Shaping a nanobody against a DUF2958 protein

The target is a DUF2958 domain-containing protein from Microbacterium. The site our nanobody addresses is made mostly of loops, with a few strand residues, and mixes aromatic side chains with polar and charged ones.

The target sequence: MDHPLRTHRLIPADIELPALGSTEEVPAPDKVIHLRFFSTSGSAYWLLAEYDPETGLAFGFAEVVPGCGEWGCFSVAELSDLFVRRPFPVWIERDFFVTPKPFRCVTR

The starting nanobody, numbered sequentially along its chain: QVQLQESGGGLVQAGGSLRLSCAVSGITVSRASVYWYRQAPGKQRELVAIIFPLDITNYADSAKGRFTISRDNTKNTVYLQMDNLKPEDTAVYYCNARIDDVQYWGQGTQVTVSS

Structure prediction before any mutation:
């Protein structure tokens, strides 16, 4: 892990996460959110519902532009490598205080 | 050799305040993530607050609005300001620092909140 400022993995080493596609039959408000990632500057965040450790792809809800959140796939590998140096450092962190709960119950 | 030393614990009445300190030597705290954990008798240790590099912070729901984690890089020290304390905050509080995939622990400081 070659990130200059992040001191931990975005995906914890011992976590069991639903596979990609495994919650297809579950309505979006009822999908369980397991992890939250956030940008250290601004308001962008990612809520992870499903994950494939071999590809590094997740399915969940991302709101990169305020008010424009949507369900879709995103790459945790790309988030892990994200680092903007100027005008000041910006990277992606994991919210350590998220416990698994339905999307309708997640504080965004 | 890296050392973390907690201090600032004690006995306080409900509604009171305490400031815990975690003095760090052997590593530069500004490059570390520093965690405050607590453990009450008979309970599992729980994470309370985190300060990441560049003072990015993250809090447990039980701590939001009452606790503030901060860092003084000139003293190589991290603080936990605890306000409006409740009896359920009674625990041993531990600091933990993580840098370069290595973790370091302090020995803990007792906080006791009387009703």

At the outset, the binder's CDR2 loop supplies most of the interface, reaching target residues that include F38, W91, F96 and F97, while its CDR1 and framework also meet F96. Each step alters the template, meaning the best design so far. All structures and changes in binding here are computed, not measured.

Would swapping the starting design for the I56L variant improve predicted binding? No, it is a setback. In CDR2, I56 rests against the target's F38, T40 and W91, and with leucine the complex cannot be modelled reliably. The two side chains are equal in size, so isoleucine's branching probably suits this surface better. I56 stays.

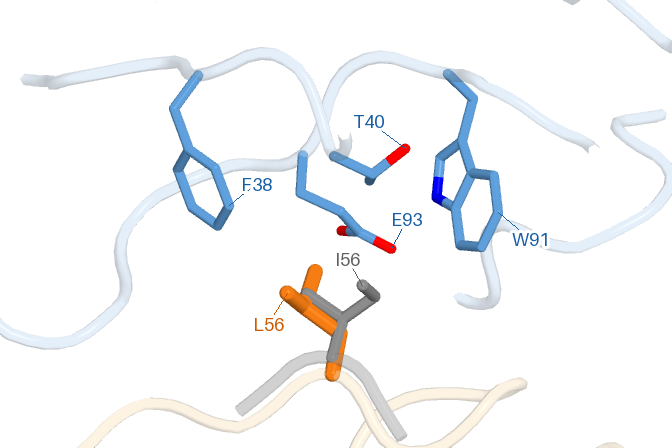
I56L beside target F38, T40 and W91, with the old side chain in gray, the new one in orange and target residues in blue. In every panel, a dashed line is a polar contact in that particular model; some don't hold up in repeat predictions, and the text doesn't count them.

Is modelled binding worse or better with F52Y? Better. This CDR2 phenylalanine lies against the target's H8, E93 and F96. Tyrosine keeps those neighbors, reaches target F38 and hydrogen bonds to the backbone of target R94, so its hydroxyl seems to add an anchor to a ring that already fits. Elsewhere, binder N58 loses some contact with target D95 and F96, while binder D101 engages target T7, H8 and R9. F52Y enters the template.

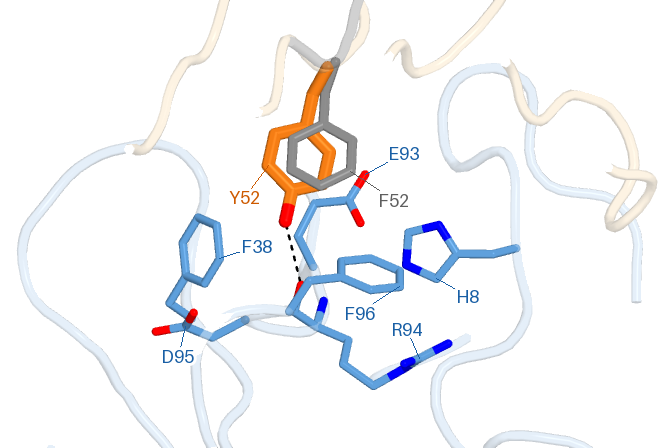
F52Y among target H8, F38, E93, R94 and F96.

Is the nanobody expected to bind worse after Y52I/Y59D? Yes, far worse. The pair removes the binder's Y52 ring and its hydrogen bond, and puts a charge at CDR2 position 59, which only grazes target F97. No trustworthy binding arrangement emerges. Losing Y52 is a plausible cause, but this step cannot separate the two substitutions, and neither is kept.

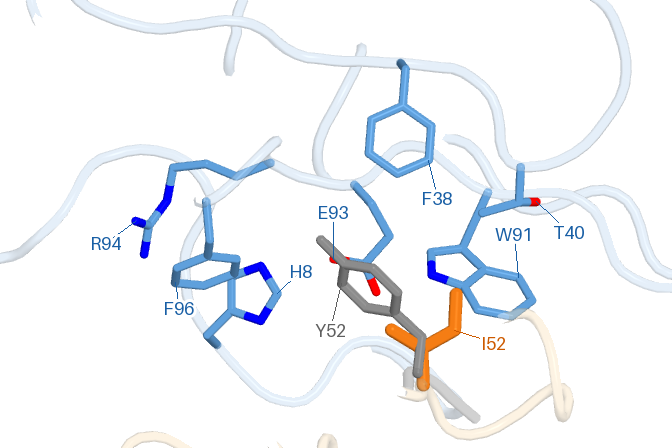
Y52I, overlaid on the earlier design's pose, with target F38, E93, R94 and F96.

True or false: the L54M variant is predicted to outperform the template. False, the two tie. In CDR2, L54 nestles against the target's L5, P89 and W91. Methionine loses the first of these but holds the other two, which suggests that another sizeable hydrophobic side chain can do the job. The template retains leucine.

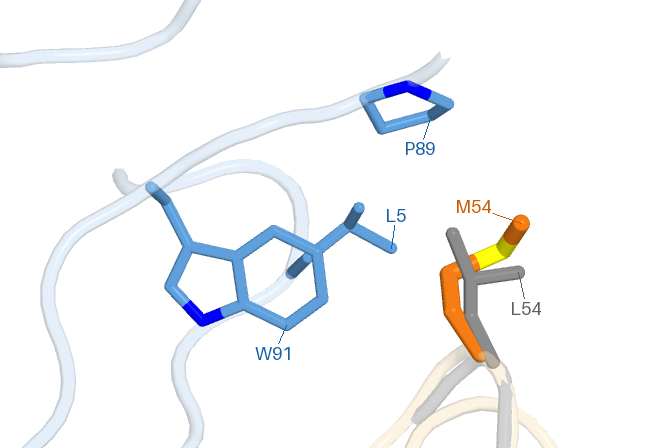
L54M with target L5, P89 and W91.

Would trading the template for the Y52L variant improve computed binding? No, it is a large setback, and the nanobody's placement becomes uncertain. Leucine is hydrophobic, but it has neither the flat ring that meets target H8, F38, E93 and F96 nor a hydroxyl for the target's R94 backbone. Greasiness alone appears insufficient, so Y52 remains.

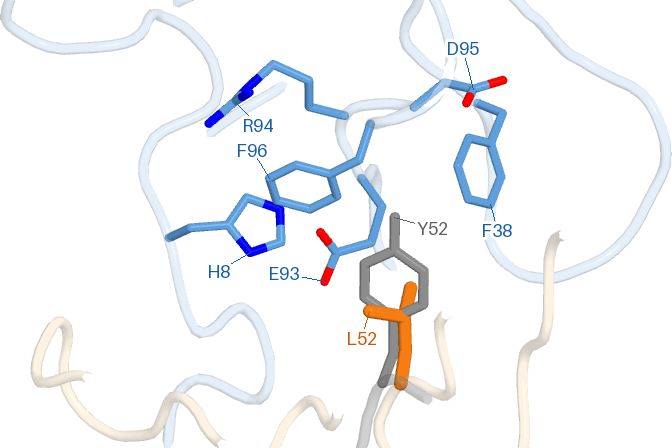
Y52L near target H8, F38, E93, R94 and F96.

Is predicted binding worse or better with Y59E? Neither; it is essentially unchanged. Tyrosine and glutamate both merely brush target F97, so this binder position probably lies too near the edge for its chemistry to matter much. The substitution is not carried forward.

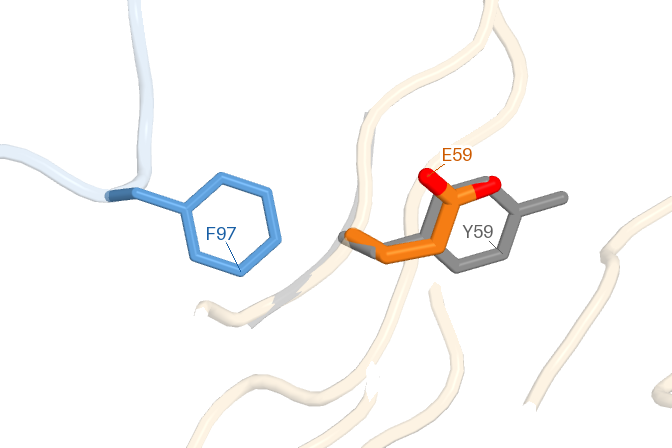
Y59E next to target F97.

Is the nanobody a worse binder after R98L? No, it is predicted to bind better. In CDR3, R98 sits close to the target's R94, one positive charge beside another. Leucine removes that pairing and settles against target H8 and F96, so relief of repulsion and new packing may both contribute. Target T7 also changes partners, losing binder S33 and gaining binder I99 and D100, the latter through backbone hydrogen bonds. R98L joins the template.

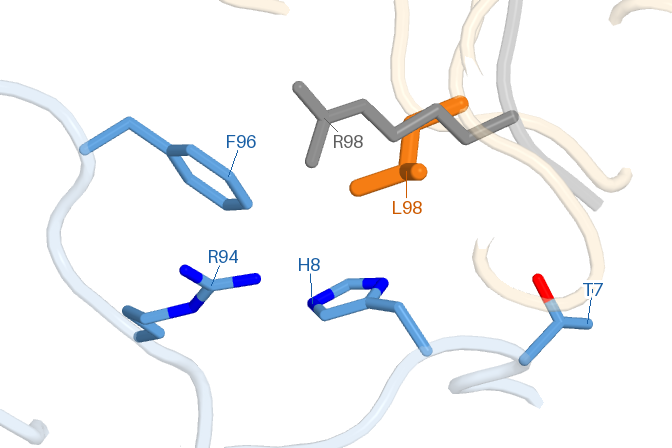
R98L with target T7, H8, R94 and F96.

True or false: the S33N/I50Y variant would outperform the template in modelled binding. True, and by a wide margin. In CDR1, S33 hardly reaches target H8, whereas the longer asparagine hydrogen bonds to target E93. In CDR2, I50 leans on target F96 and F97, whereas tyrosine keeps the F97 contact and hydrogen bonds to target D95.

Both new side chains thus offer donors to acidic target residues, a likely benefit, though neither can be credited alone. Around them, binder I56 picks up target F38, while binder Y52 and P53 give up target F96 and L5, respectively. Both substitutions are adopted.

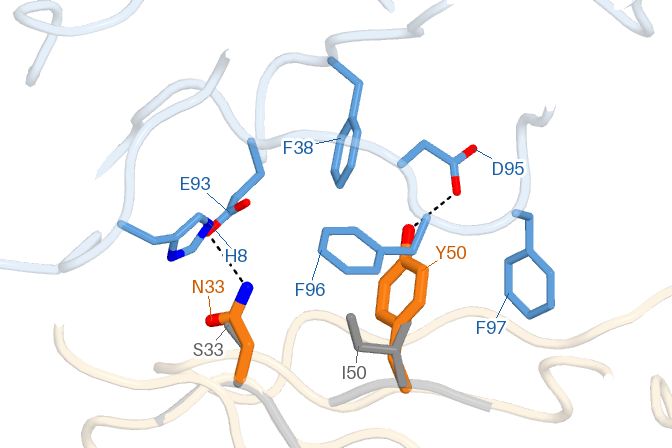
S33N/I50Y with target H8, E93, D95, F96 and F97.

Would moving to the R31S/N58V variant improve expected binding? No, it is a major setback. In the template, R31 of CDR1 skims target T7, and N58 of CDR2 rests on target F97. The variant yields no dependable model of the complex, so the contacts cannot say which substitution does the damage. Both are dropped.

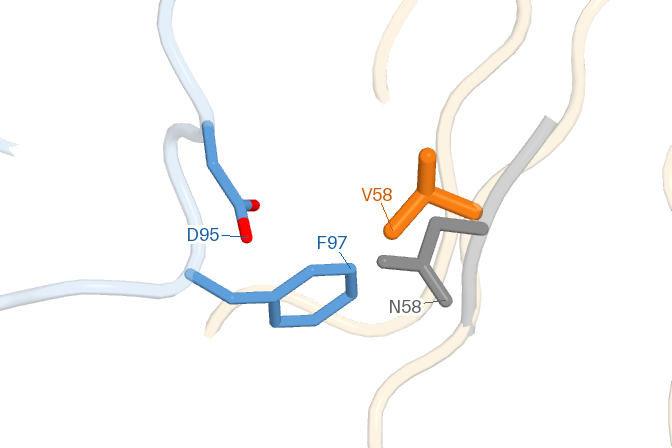
N58V, superimposed on the earlier design's pose, with target D95 and F97.

Is computed binding worse or better with N58K? Far worse. Lysine preserves asparagine's contact with target F97 and extends to target F38. However, binder I56 loses its own contact with F38, and the hydrogen bond from binder N33 to target E93 disappears. The long, charged side chain may be unsettling its neighbors. The template keeps N58.

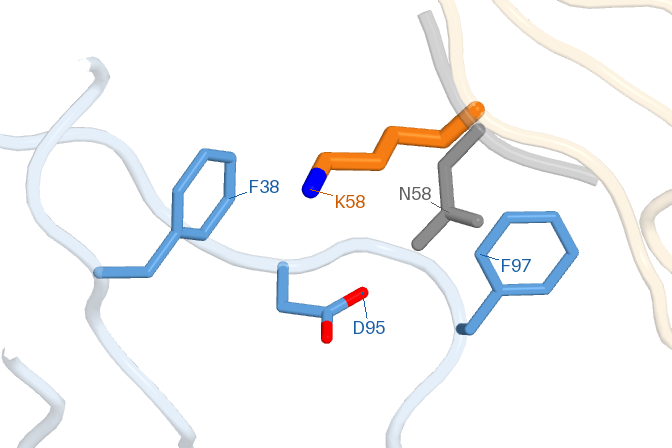
N58K beside target F38, D95 and F97.

Is the nanobody predicted to bind worse after L54G? Yes, much worse. Leucine covers the target's L5, P89 and W91, while glycine, with no side chain, makes only glancing contact with W91. Given that methionine is tolerated, this patch seems to need hydrophobic bulk. L54 stays in place.

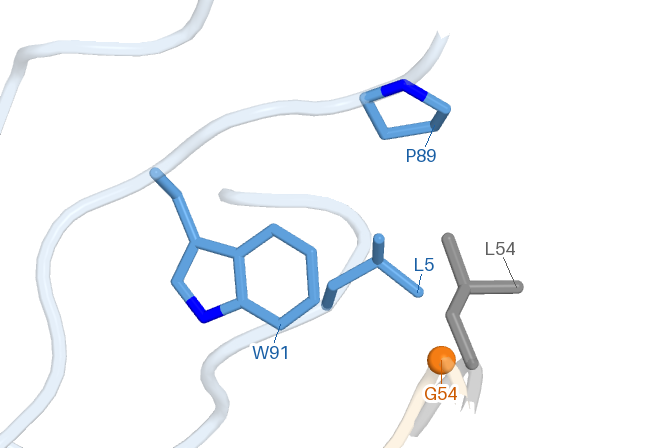
L54G with target L5, P89 and W91.

True or false: the Y52E variant is expected to outperform the template. False, it falls far short. Binder Y52 now sits against target F38 and E93 and still bonds to the target's R94 backbone; with glutamate, no convincing docked structure is found. Removing the ring and placing a negative charge near target E93 could both hurt. The substitution is discarded.

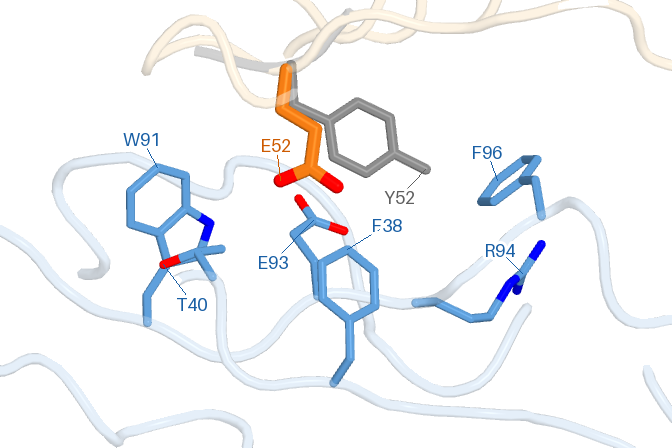
Y52E, laid over the earlier design's pose, with target F38, E93 and R94.

Would replacing the template with the I99V variant improve predicted binding? No, it is a lateral change. In CDR3, I99 lies against target T7, which the shorter valine scarcely reaches. The backbone-to-backbone hydrogen bonds from binder D100 and D101 to that threonine vanish too. The contacts do not explain why these losses cost so little. I99 is retained.

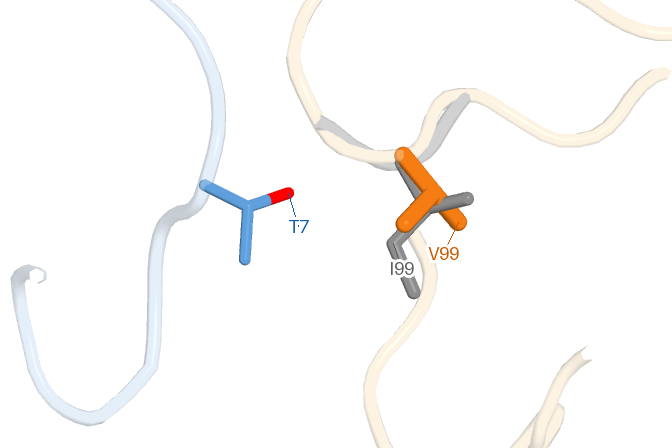
I99V next to target T7.

Is modelled binding worse or better with P53E? Much worse. This CDR2 proline presses on target W91, and the glutamate variant cannot be placed with any certainty. Proline may hold the loop in shape while presenting a nonpolar face to the tryptophan, and a flexible, charged residue is ill suited to either role. The template is unchanged.

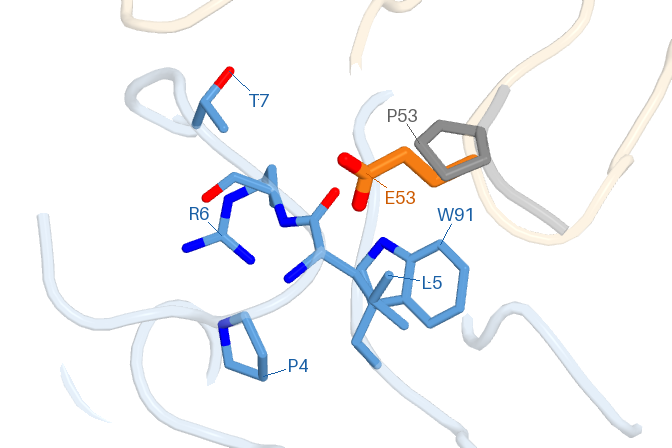
P53E, overlaid on the earlier design's pose, with target L5, T7 and W91.

Is the nanobody a worse binder after Y50N/N58P? Yes, it is predicted to be far worse. Asparagine at binder position 50 loses tyrosine's hydrogen bond to target D95 and only grazes target F96 and F97. Proline at 58 maintains the F97 contact but may strain the backbone. Binder Y52 regains target F96, yet binder N33 and I56 lose target E93 and F38, respectively. Either substitution could be responsible, and neither is kept.

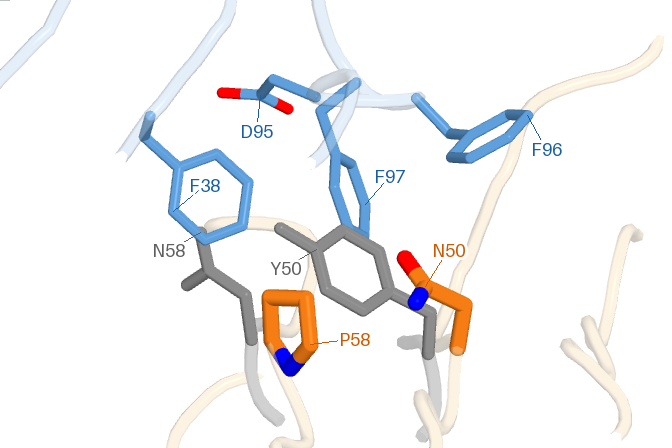
Y50N/N58P with target F38, D95, F96 and F97.

True or false: the D101Q variant would beat the template in computed binding. False, it underperforms badly. In CDR3, D101 hydrogen bonds to the target backbone at T7 and R9, lies against target H8 and R9, and forms a salt bridge with that arginine. Glutamine is longer and neutral, and gives no reliable complex. The lost charge pair is a likely reason, although length may also matter. D101 stays.

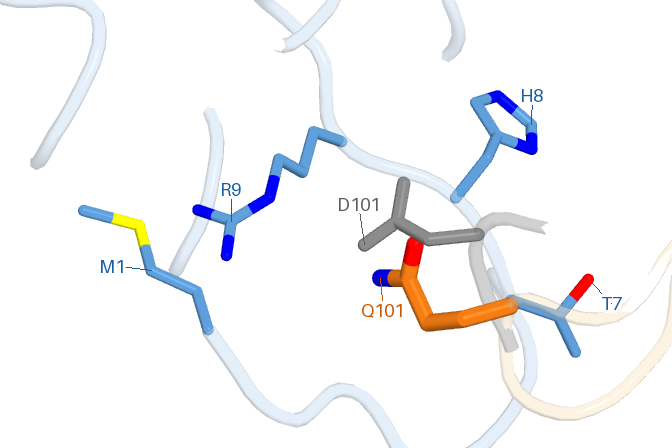
D101Q beside target T7, H8 and R9.

The best design overall carries S33N/I50Y/F52Y/R98L. It is predicted to bind far better than the starting nanobody, and its interface is modelled with confidence.

The final sequence: QVQLQESGGGLVQAGGSLRLSCAVSGITVSRANVYWYRQAPGKQRELVAYIYPLDITNYADSAKGRFTISRDNTKNTVYLQMDNLKPEDTAVYYCNALIDDVQYWGQGTQVTVSS

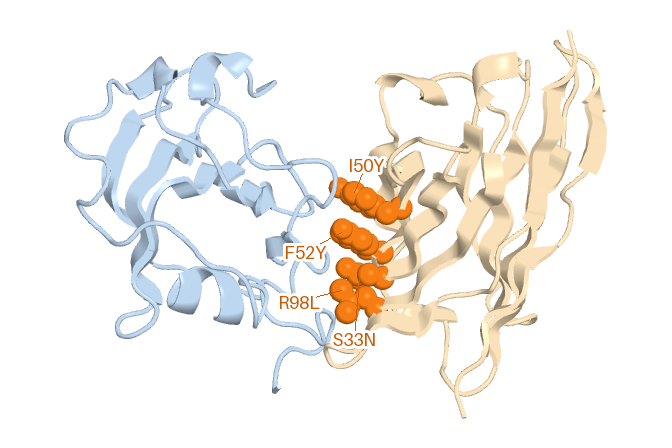
The whole final complex, with the target in pale blue, the binder in pale orange and the side chains that differ from the start as orange spheres.

The predictions favor a binder that covers this target's hydrophobic patches and complements the charges between them. Binder P53, L54 and I56 supply the nonpolar surface around target W91, with methionine an acceptable alternative at 54. Binder Y35, L47, A60 and L98 cover the target's F96 and F97. Tyrosine is the preferred residue among those tried at 52, pairing a ring with a hydrogen bond. Binder N33 and Y50, tested together, provide donors for target E93 and D95, and an acidic D101 answers target R9. Binder positions 59 and 99 appear more forgiving.

The same predictions argue against aliphatic or acidic residues at binder position 52, glutamate at 53, glycine at 54, leucine at 56 and glutamine at 101. They also favor leaving asparagine at 58, where lysine is costly, and keeping positive charge at 98 away from the target's R94.